The starting design is an 89-residue minibinder that lays two helices against a hydrogenase maturation protease from a Myxococcales bacterium. All structures and binding outcomes described here come from computation, and none has been checked by experiment.

Target sequence: MSLKIVGLGHVARGDDGVGLRVIEALRVQQLPADVSLLCASDGAALLELLEPESGFVLVDAVADPEHIGRLHILEPAALRVGAGPARRSGTSSHALGVAESLGIALALEQVDARRVKLLGVGIDPARCRSLCTELSPEVRAAIAPASLEAVRIAARLRSH

Starting binder sequence: SAEALRQRQFVKKSEMLDEALRAFEATDDIDEQRRLVAYYELVLGQFEKVKNATDDEEIRRTYREWAARFRALAAQFAANDAEDRRRNQ

Computed backbone of the complex, before any changes:
């Protein structure tokens, strides 16, 4: 089984790009031969990468303004993924997020729920600015531990 | 069987598109409508991959019907969005 660590987000969106920054940090490390690094800028791009034969560690920003930089390990079930438009956040004006794209992939059997984990890095959405590539100090400090945790999660998926 | 799986996937994609259409019709929230249009387009793209991989005319016809409904949905959203912007001027 190949293992894929996927960084999500856009580099011009400050802390919301932390998934991509974790991938950048991993690219300069020696990784196990069965681990590949990928990026996806949105839910459509993510949906193109998901397939049932691989394990996936999805690295993305999650809202946690009280604990900026905190790491979260989430299962698909904790994201309340499912068929259709069941997840309505009410505040998002962006295209589909990770939870919705993962829900589509699961409903279409394009990924195995037992082979997917989300590694979330806590951010304050109020700090995110278009056209900004700078990370908050707390989020920048989280990159190294997030990189290490992503590899550990991939290793756990390998054994299942 | 491969045929049974393909048929199940075909039905599932159609159900997801129909559900999105019904959810769009049931809401007045412009942000929710925008999200549902994006959702529909993603599921339709997955259907298109199946359509492109087969000669099955039922699948190809069904895809064309859902694609036509998407064009109508997108046009309705654009009208709703324009009206919403006018109210906020």
């Amino acid at each position: 089984m190949s293992l894929k660590i996927v960084g999500l987000g856009h580099v011009a969106r400050g802390d919301d790009g932390v998934g991509l920054r974790v991938i950048e940090a991993l690219r300069v490390q020696q990784l196990p031969a069965d681990v590949s690094l990928l990026c996806a800028s949105d839910g459509a791009a993510l949906l193109e990468l998901l397939e049932p034969e691989s394990g996936f560690v999805l690295v993305d920003a999650v809202a946690d303004p009280e604990h900026i930089g905190r790491l979260h390990i989430l299962e698909p079930a904790a994201l309340r993924v499912g068929a259709g438009p069941a997840r309505r956040s009410g505040t998002s004006s962006h295209a589909l997020g990770v939870a919705e794209s993962l829900g589509i992939a699961l409903a279409l059997e394009q990924v195995d729920a037992r082979r997917v984990k989300l590694l979330g890095v806590g951010i304050d959405p109020a700090r995110c600015r278009s056209l900004c590539t700078e990370l908050s100090p707390e989020v920048r400090a989280a990159i190294a531990p997030a990189s290490l945790e992503a590899v550990r999660i991939a290793a756990r998926l390998r054994s299942h | 069987s491969a045929e049974a799986l393909r048929q199940r996937q075909f039905v599932k994609k159609s159900e997801m598109l129909d559900e999105a259409l019904r959810a769009f019709e049931a809401t007045d929230d412009i942000d929710e409508q925008r999200r549902l249009v994006a959702y529909y387009e993603l599921v339709l793209g997955q259907f298109e991959k199946v359509k492109n991989a087969t000669d099955d005319e039922e699948i190809r016809r069904t895809y064309r019907e859902w694609a036509a409904r998407f064009r109508a949905l997108a046009a309705q959203f654009a009208a709703n969005d324009a009206e919403d912007r006018r109210r906020n001027q």

Binder helix 1 runs along the target's helical Ile104, Ala107 and Leu108, with Met16 touching each. Helix 2 adds Tyr39, Leu42 and Val43 around target Ile104 and also meets the target loop from Gly84 to Arg88. Salt bridges ring this largely nonpolar centre, including binder Arg8 to target Glu109 and binder Lys49 to target Glu48. Each variant is made from the parent, the best design so far, and compared with it.

## Variant 1: Val43Ile

Binder Val43, on helix 2, rests against target Ile104. Lengthening it to isoleucine leaves predicted binding about the same, and the parent stays. Ile43 makes the same contact, so the site seems to accept an extra carbon without rewarding it. Elsewhere, binder Leu5 and Lys12 pick up target Glu109 and Leu108, while binder Glu19 loses target Pro85.

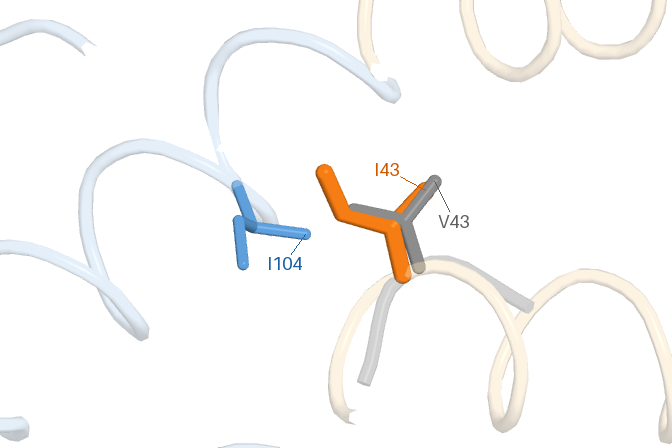
Val43Ile beside target Ile104, with the old side chain in gray, the new one in orange and the target in blue. These views use one predicted model apiece and draw its polar contacts as dashes; the text counts only contacts that most of the models share.

## Variant 2: Glu32Ser + Val43Ile + Gly45Glu

On binder helix 2, Glu32 pairs with target Arg88, Val43 touches target Ile104, and Gly45 has no steady partner. The combination is predicted to impair binding and is dropped. No reliable binding mode emerges. Since Val43Ile was neutral alone, suspicion falls on the lost salt bridge or the new acid at position 45.

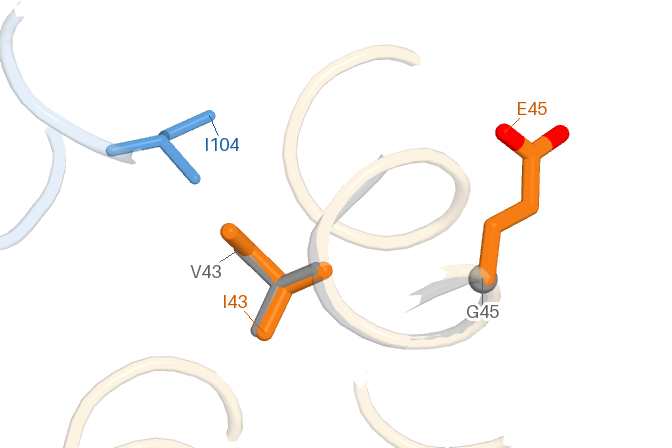
Val43Ile and Gly45Glu near target Ile104, overlaid on the parent's pose.

## Variant 3: Glu19Gln + Arg35Leu + Leu36Ile

Binder Glu19 and Leu36 both touch target Pro85. Binder Arg35 hydrogen-bonds to the backbone of target Pro85 and Arg87 and forms a salt bridge with target Glu100. This variant is expected to be a weaker binder and is set aside. The model cannot place it with confidence. All three substitutions face the same target loop, and their effects cannot be separated.

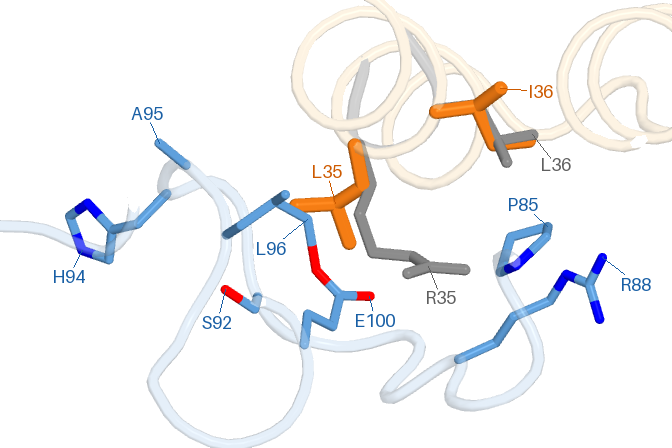
Arg35Leu and Leu36Ile near target Pro85, Arg88, Leu96 and Glu100, overlaid on the parent's pose.

## Variant 4: Ala23Met

Ala23, on binder helix 1, only grazes target Pro85. With methionine here the calculation shows no real preference, so alanine remains. Met23 does settle against the proline, and binder Leu5 and Lys12 again reach target Glu109 and Leu108. Extra coverage at this edge apparently adds little.

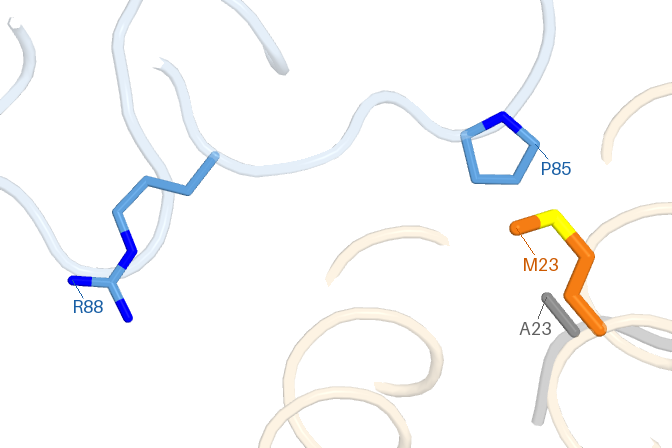
Ala23Met beside target Pro85 and Arg88.

## Variant 5: Lys13Ala + Ala20Val + Arg35Phe

Binder Lys13 lies against target Leu108, Ala20 just brushes target Pro85, and Arg35 makes its polar links to the target loop and Glu100. Together the substitutions are predicted to improve binding greatly, and this variant becomes the parent.

Ala13 hardly reaches Leu108, Val20 now sits on Pro85, and Phe35 lies against target Leu96 and Glu100. Binder Leu5, Lys12 and Gln46 gain packing against target Glu109, Leu108 and Gln110, respectively. Removing a charge beside a leucine and adding nonpolar surface near the loop are both plausible benefits, but no single substitution can take the credit.

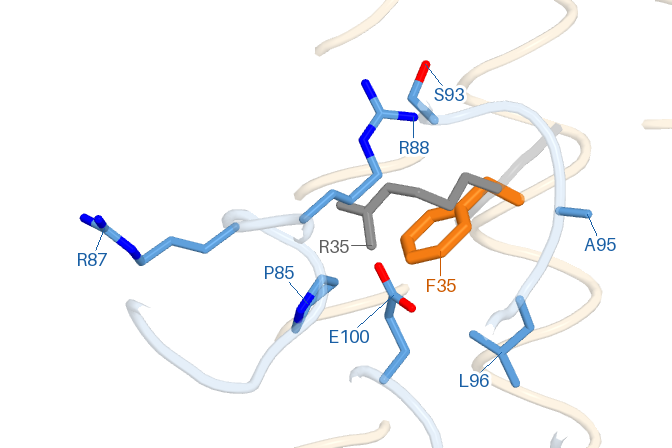
Arg35Phe among target Pro85, Arg87, Leu96 and Glu100.

## Variant 6: Gln9Tyr

Binder Gln9, on helix 1, hydrogen-bonds to the backbone of target Leu108, where the target helix ends. Tyrosine is strongly disfavored by the calculation, and Gln9 is kept. The variant has no dependable docked position. A slim, flexible amide can donate a hydrogen bond to an exposed backbone carbonyl, and a bulky ring probably cannot reproduce that geometry.

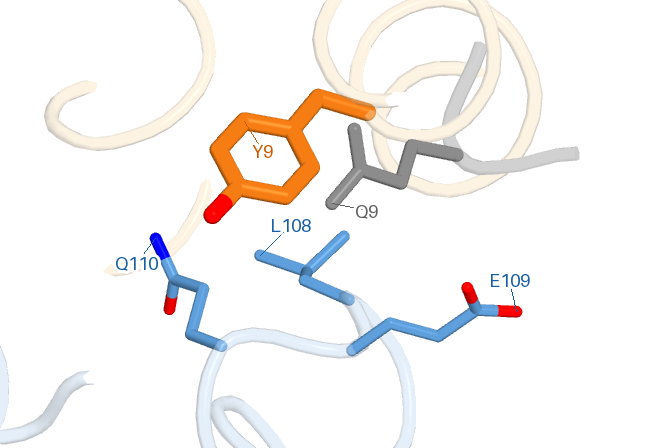
Gln9Tyr beside target Leu108, Glu109 and Gln110.

## Variant 7: Ala13Met

In the parent, binder Ala13 is only marginally in contact with target Leu108. The methionine variant is predicted to bind better and becomes the new parent.

Met13 packs against Leu108, as binder Gln9 now does too. Some packing is given up: binder Met16 with Leu108, Tyr39 with target Leu96, and Gln46 with target Gln110. Methionine offers roughly the reach of the original lysine without its charge, which likely suits the nonpolar leucine.

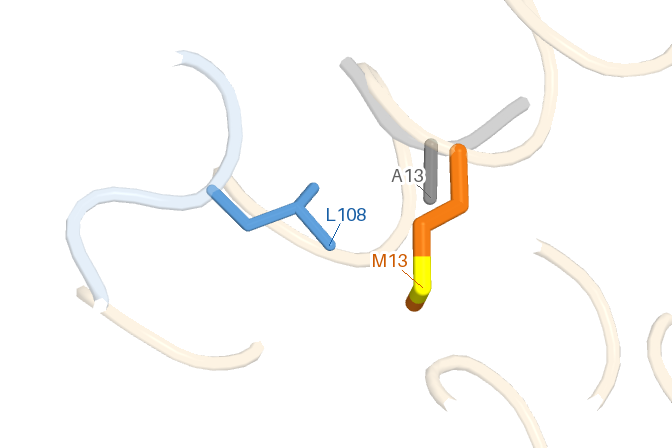
Ala13Met against target Leu108.

## Variant 8: Gln9Glu + Met13Leu + Glu32Ser

Binder Gln9 and Met13 both engage target Leu108, and Glu32 now leans on target Arg87. By the model, this variant is far less likely to bind, so the parent stands. Its placement is uncertain. Glutamate cannot donate Gln9's hydrogen bond and would bring negative charge near target Glu109. That is a reasonable suspect, though branching at position 13 or shortening Glu32 could also contribute.

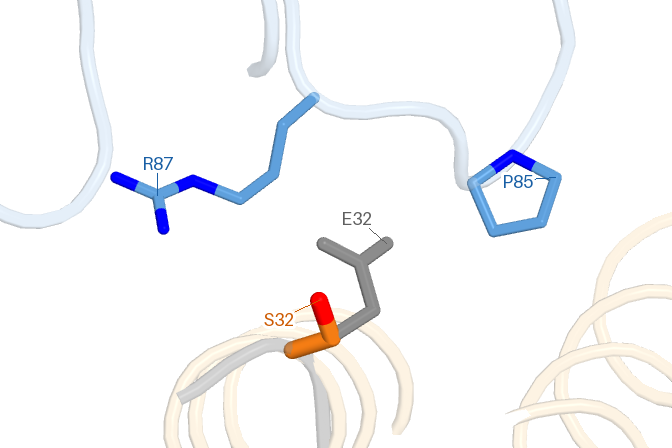
Glu32Ser near target Pro85 and Arg87, overlaid on the parent's pose.

## Variant 9: Phe35Arg

Binder Phe35 now spreads across target Pro85, Ala86, Arg87, Leu96 and Glu100. Restoring arginine makes no appreciable difference to predicted binding, and Phe35 stays. Arg35 recovers its backbone hydrogen bonds to Pro85 and Arg87 and touches Leu96, while binder Tyr39 loses its packing on target Gly84. The phenylalanine therefore seems unlikely to explain variant 5's gain by itself.

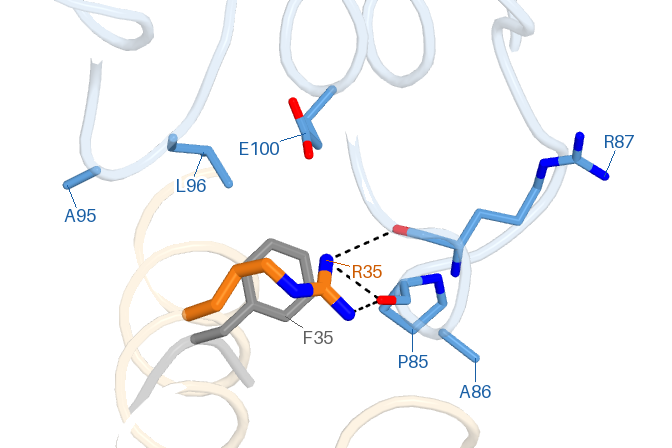
Phe35Arg among target Pro85, Arg87, Leu96 and Glu100.

## Variant 10: Lys12Tyr

Binder Lys12 lies across target Ala107 and Leu108. Tyrosine here is predicted to impair binding severely and is not adopted. Tyr12 touches the same residues, so the contacts do not explain the drop. Perhaps lysine's flexibility matters, or its positive charge near the end of the target helix.

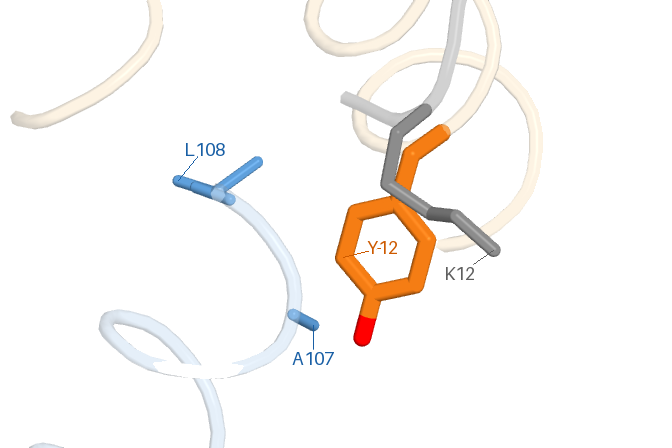
Lys12Tyr against target Ala107 and Leu108.

## Variant 11: Arg8Lys + Met16Pro + Glu32Val

Binder Arg8 forms a salt bridge with target Glu109, Met16 covers target Ile104 and Ala107, and Glu32 touches target Arg87. The result is expected to be a much weaker binder and is discarded. The model settles on no convincing complex. Proline is the likeliest cause, since it would disrupt helix 1 and remove a central nonpolar side chain, but it is not tested alone.

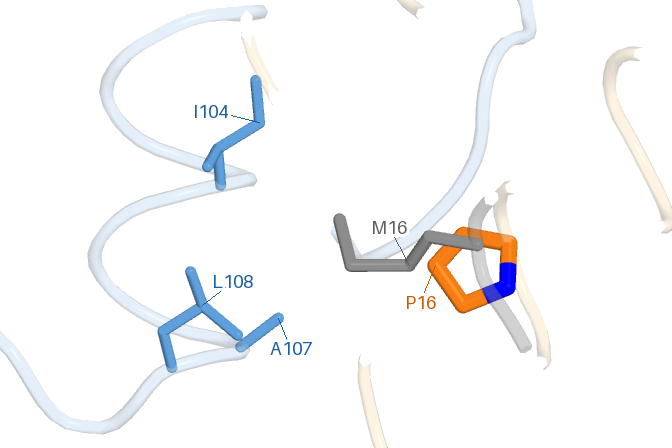
Met16Pro near target Ile104, Ala107 and Leu108, overlaid on the parent's pose.

## Variant 12: Phe35Val

Valine replaces the binder ring that spans the target loop, Leu96 and Glu100. Predicted binding is essentially unchanged, and the parent is retained. Val35 only skims target Ala86, and binder Glu19 slips off target Pro85. The ring's broad contact appears to be dispensable.

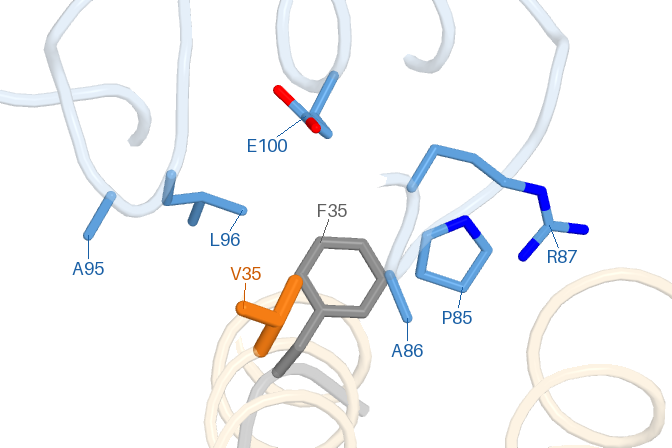
Phe35Val near target Pro85, Ala86, Leu96 and Glu100.

## Variant 13: Leu5Lys

Leu5, near the start of binder helix 1, touches target Glu109. The lysine variant is about as likely to bind, by the model, and is not carried forward. Lys5 keeps the contact and adds a hydrogen bond to the Glu109 backbone. At this peripheral position, competition from water may cancel the bond's value.

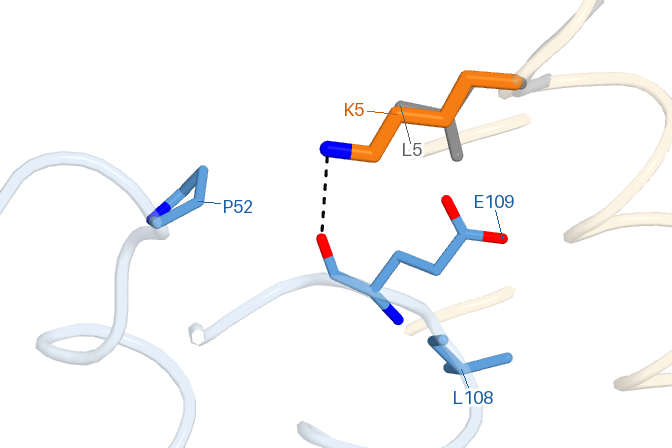
Leu5Lys near target Pro52, Leu108 and Glu109.

## Variant 14: Phe35His

Here a smaller, polar ring replaces binder Phe35 between the target loop and Glu100. The calculation rates the two about equally, so phenylalanine remains. His35 touches target Ala86, Leu96 and Glu100 and hydrogen-bonds to the glutamate. That is sensible chemistry, but the position seems to contribute too little for it to matter.

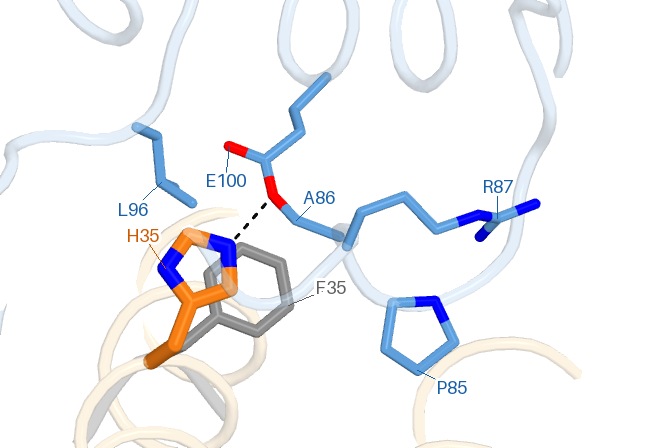
Phe35His among target Ala86, Leu96 and Glu100.

## Variant 15: Phe35Glu

This substitution puts an acid where binder Phe35 meets target Arg87, Leu96 and Glu100. It is predicted to bind about as well as the parent, which stays. Glu35 makes only a glancing contact with target Arg88. Tolerance of either charge suggests that side chains here can escape into solvent.

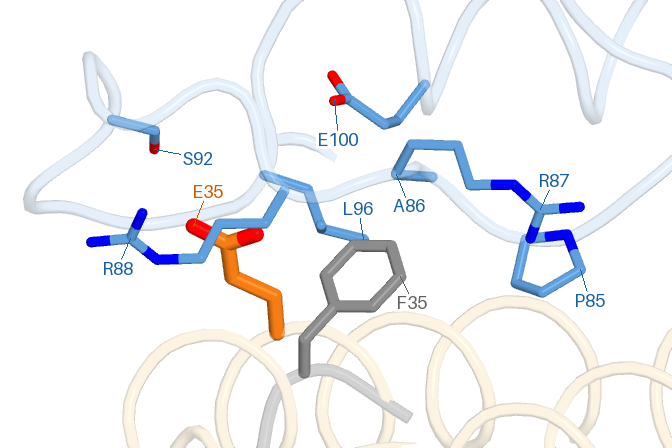
Phe35Glu near target Arg87, Arg88 and Glu100.

## Variant 16: Val43Asp

Binder Val43 still rests on target Ile104, in the middle of the interface. Aspartate is predicted to bind far worse, and valine is kept. No trustworthy pose is found. With isoleucine tolerated here, the likely problem is burying a charge against a nonpolar side chain, which strips away its water and offers no partner in return.

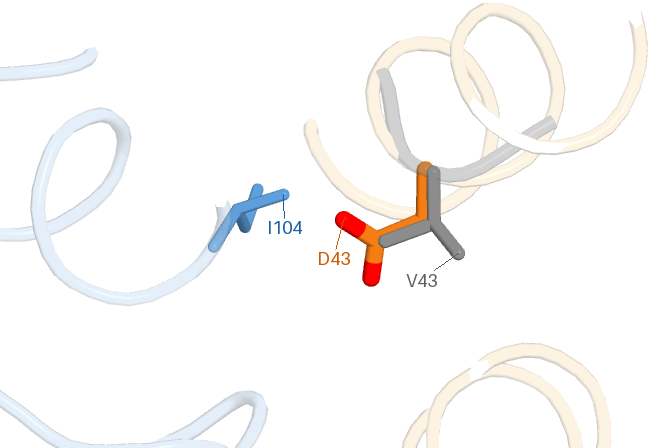
Val43Asp beside target Ile104, overlaid on the parent's pose.

## Variant 17: Ser14Asn + Val20Ala + Gln46Arg

Binder Ser14 has no lasting target contact, and Val20 touches target Pro85. Binder Gln46 lies against target Leu47 and Leu108 and hydrogen-bonds to target Gln110. The combination leaves expected binding about level and is not adopted.

Asn14 stays clear of the target, and Ala20 still reaches Pro85. Arg46 preserves the glutamine's contacts and adds a salt bridge to target Glu48, while binder Gln9 loses its packing on Leu108. Each substitution may be neutral, or small gains and losses may cancel.

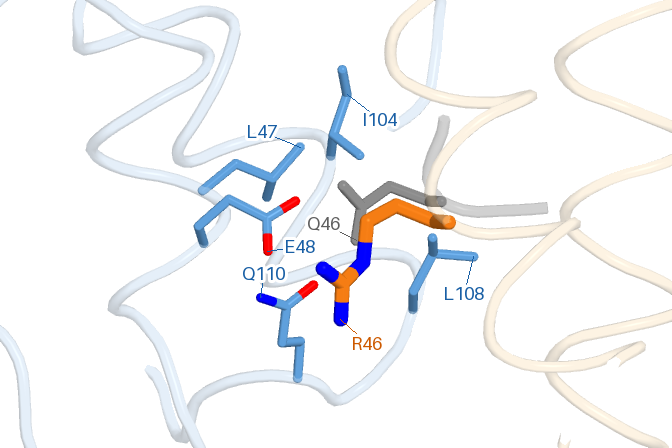
Gln46Arg among target Leu47, Glu48, Leu108 and Gln110.

## Variant 18: Lys49His

Lys49, on binder helix 2, forms a salt bridge with target Glu48. Histidine is neither favored nor disfavored by the calculation, so lysine stays. His49 lies against Glu48 and hydrogen-bonds to it, suggesting that a polar partner serves here without a full charge.

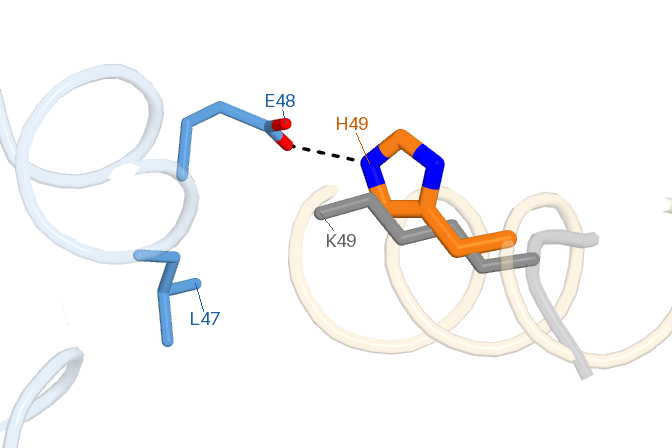
Lys49His beside target Leu47 and Glu48.

## What the target wants

The best design is variant 7, which differs from the start by Lys13Met + Ala20Val + Arg35Phe. It is expected to be a much stronger binder, and its interface is modelled with confidence.

Final binder sequence: SAEALRQRQFVKMSEMLDEVLRAFEATDDIDEQRFLVAYYELVLGQFEKVKNATDDEEIRRTYREWAARFRALAAQFAANDAEDRRRNQ

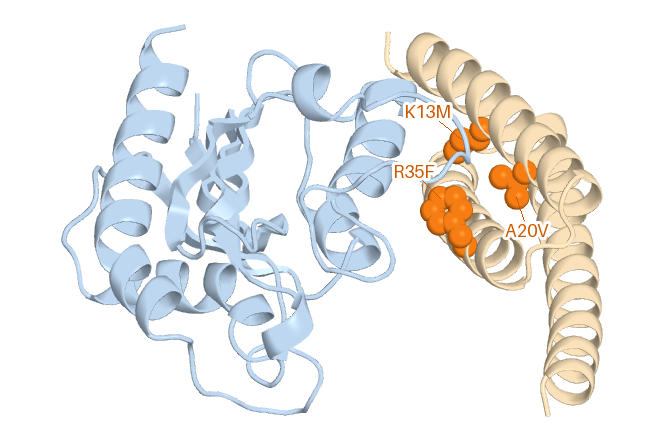
The whole final complex, with the target in pale blue, the binder in pale orange and the side chains that differ from the start as orange spheres.

The predictions favor nonpolar coverage of target Ile104, Ala107 and Leu108. Binder Met13 on Leu108 is the one gain traced to a single substitution, and position 43 takes valine or isoleucine against Ile104. Binder Met16, Tyr39 and Leu42 complete this centre, although none is varied alone. At the end of the target helix, the model prefers the flexible, polar Gln9 and Lys12, with Gln9 bonding to the Leu108 backbone.

The margins look more forgiving. Binder position 35 accepts aromatic, small and charged side chains, and positions 5, 23 and 49 gain nothing in predicted binding from new contacts. Position 46 appears to suit a long polar side chain that crosses target Leu47 and Leu108 to reach Gln110.

The calculations argue against aspartate at binder position 43 and tyrosine at 9 or 12. Proline within helix 1 and replacement of Glu32 also deserve caution, though both appear only in disfavored combinations, where their own effects remain unresolved.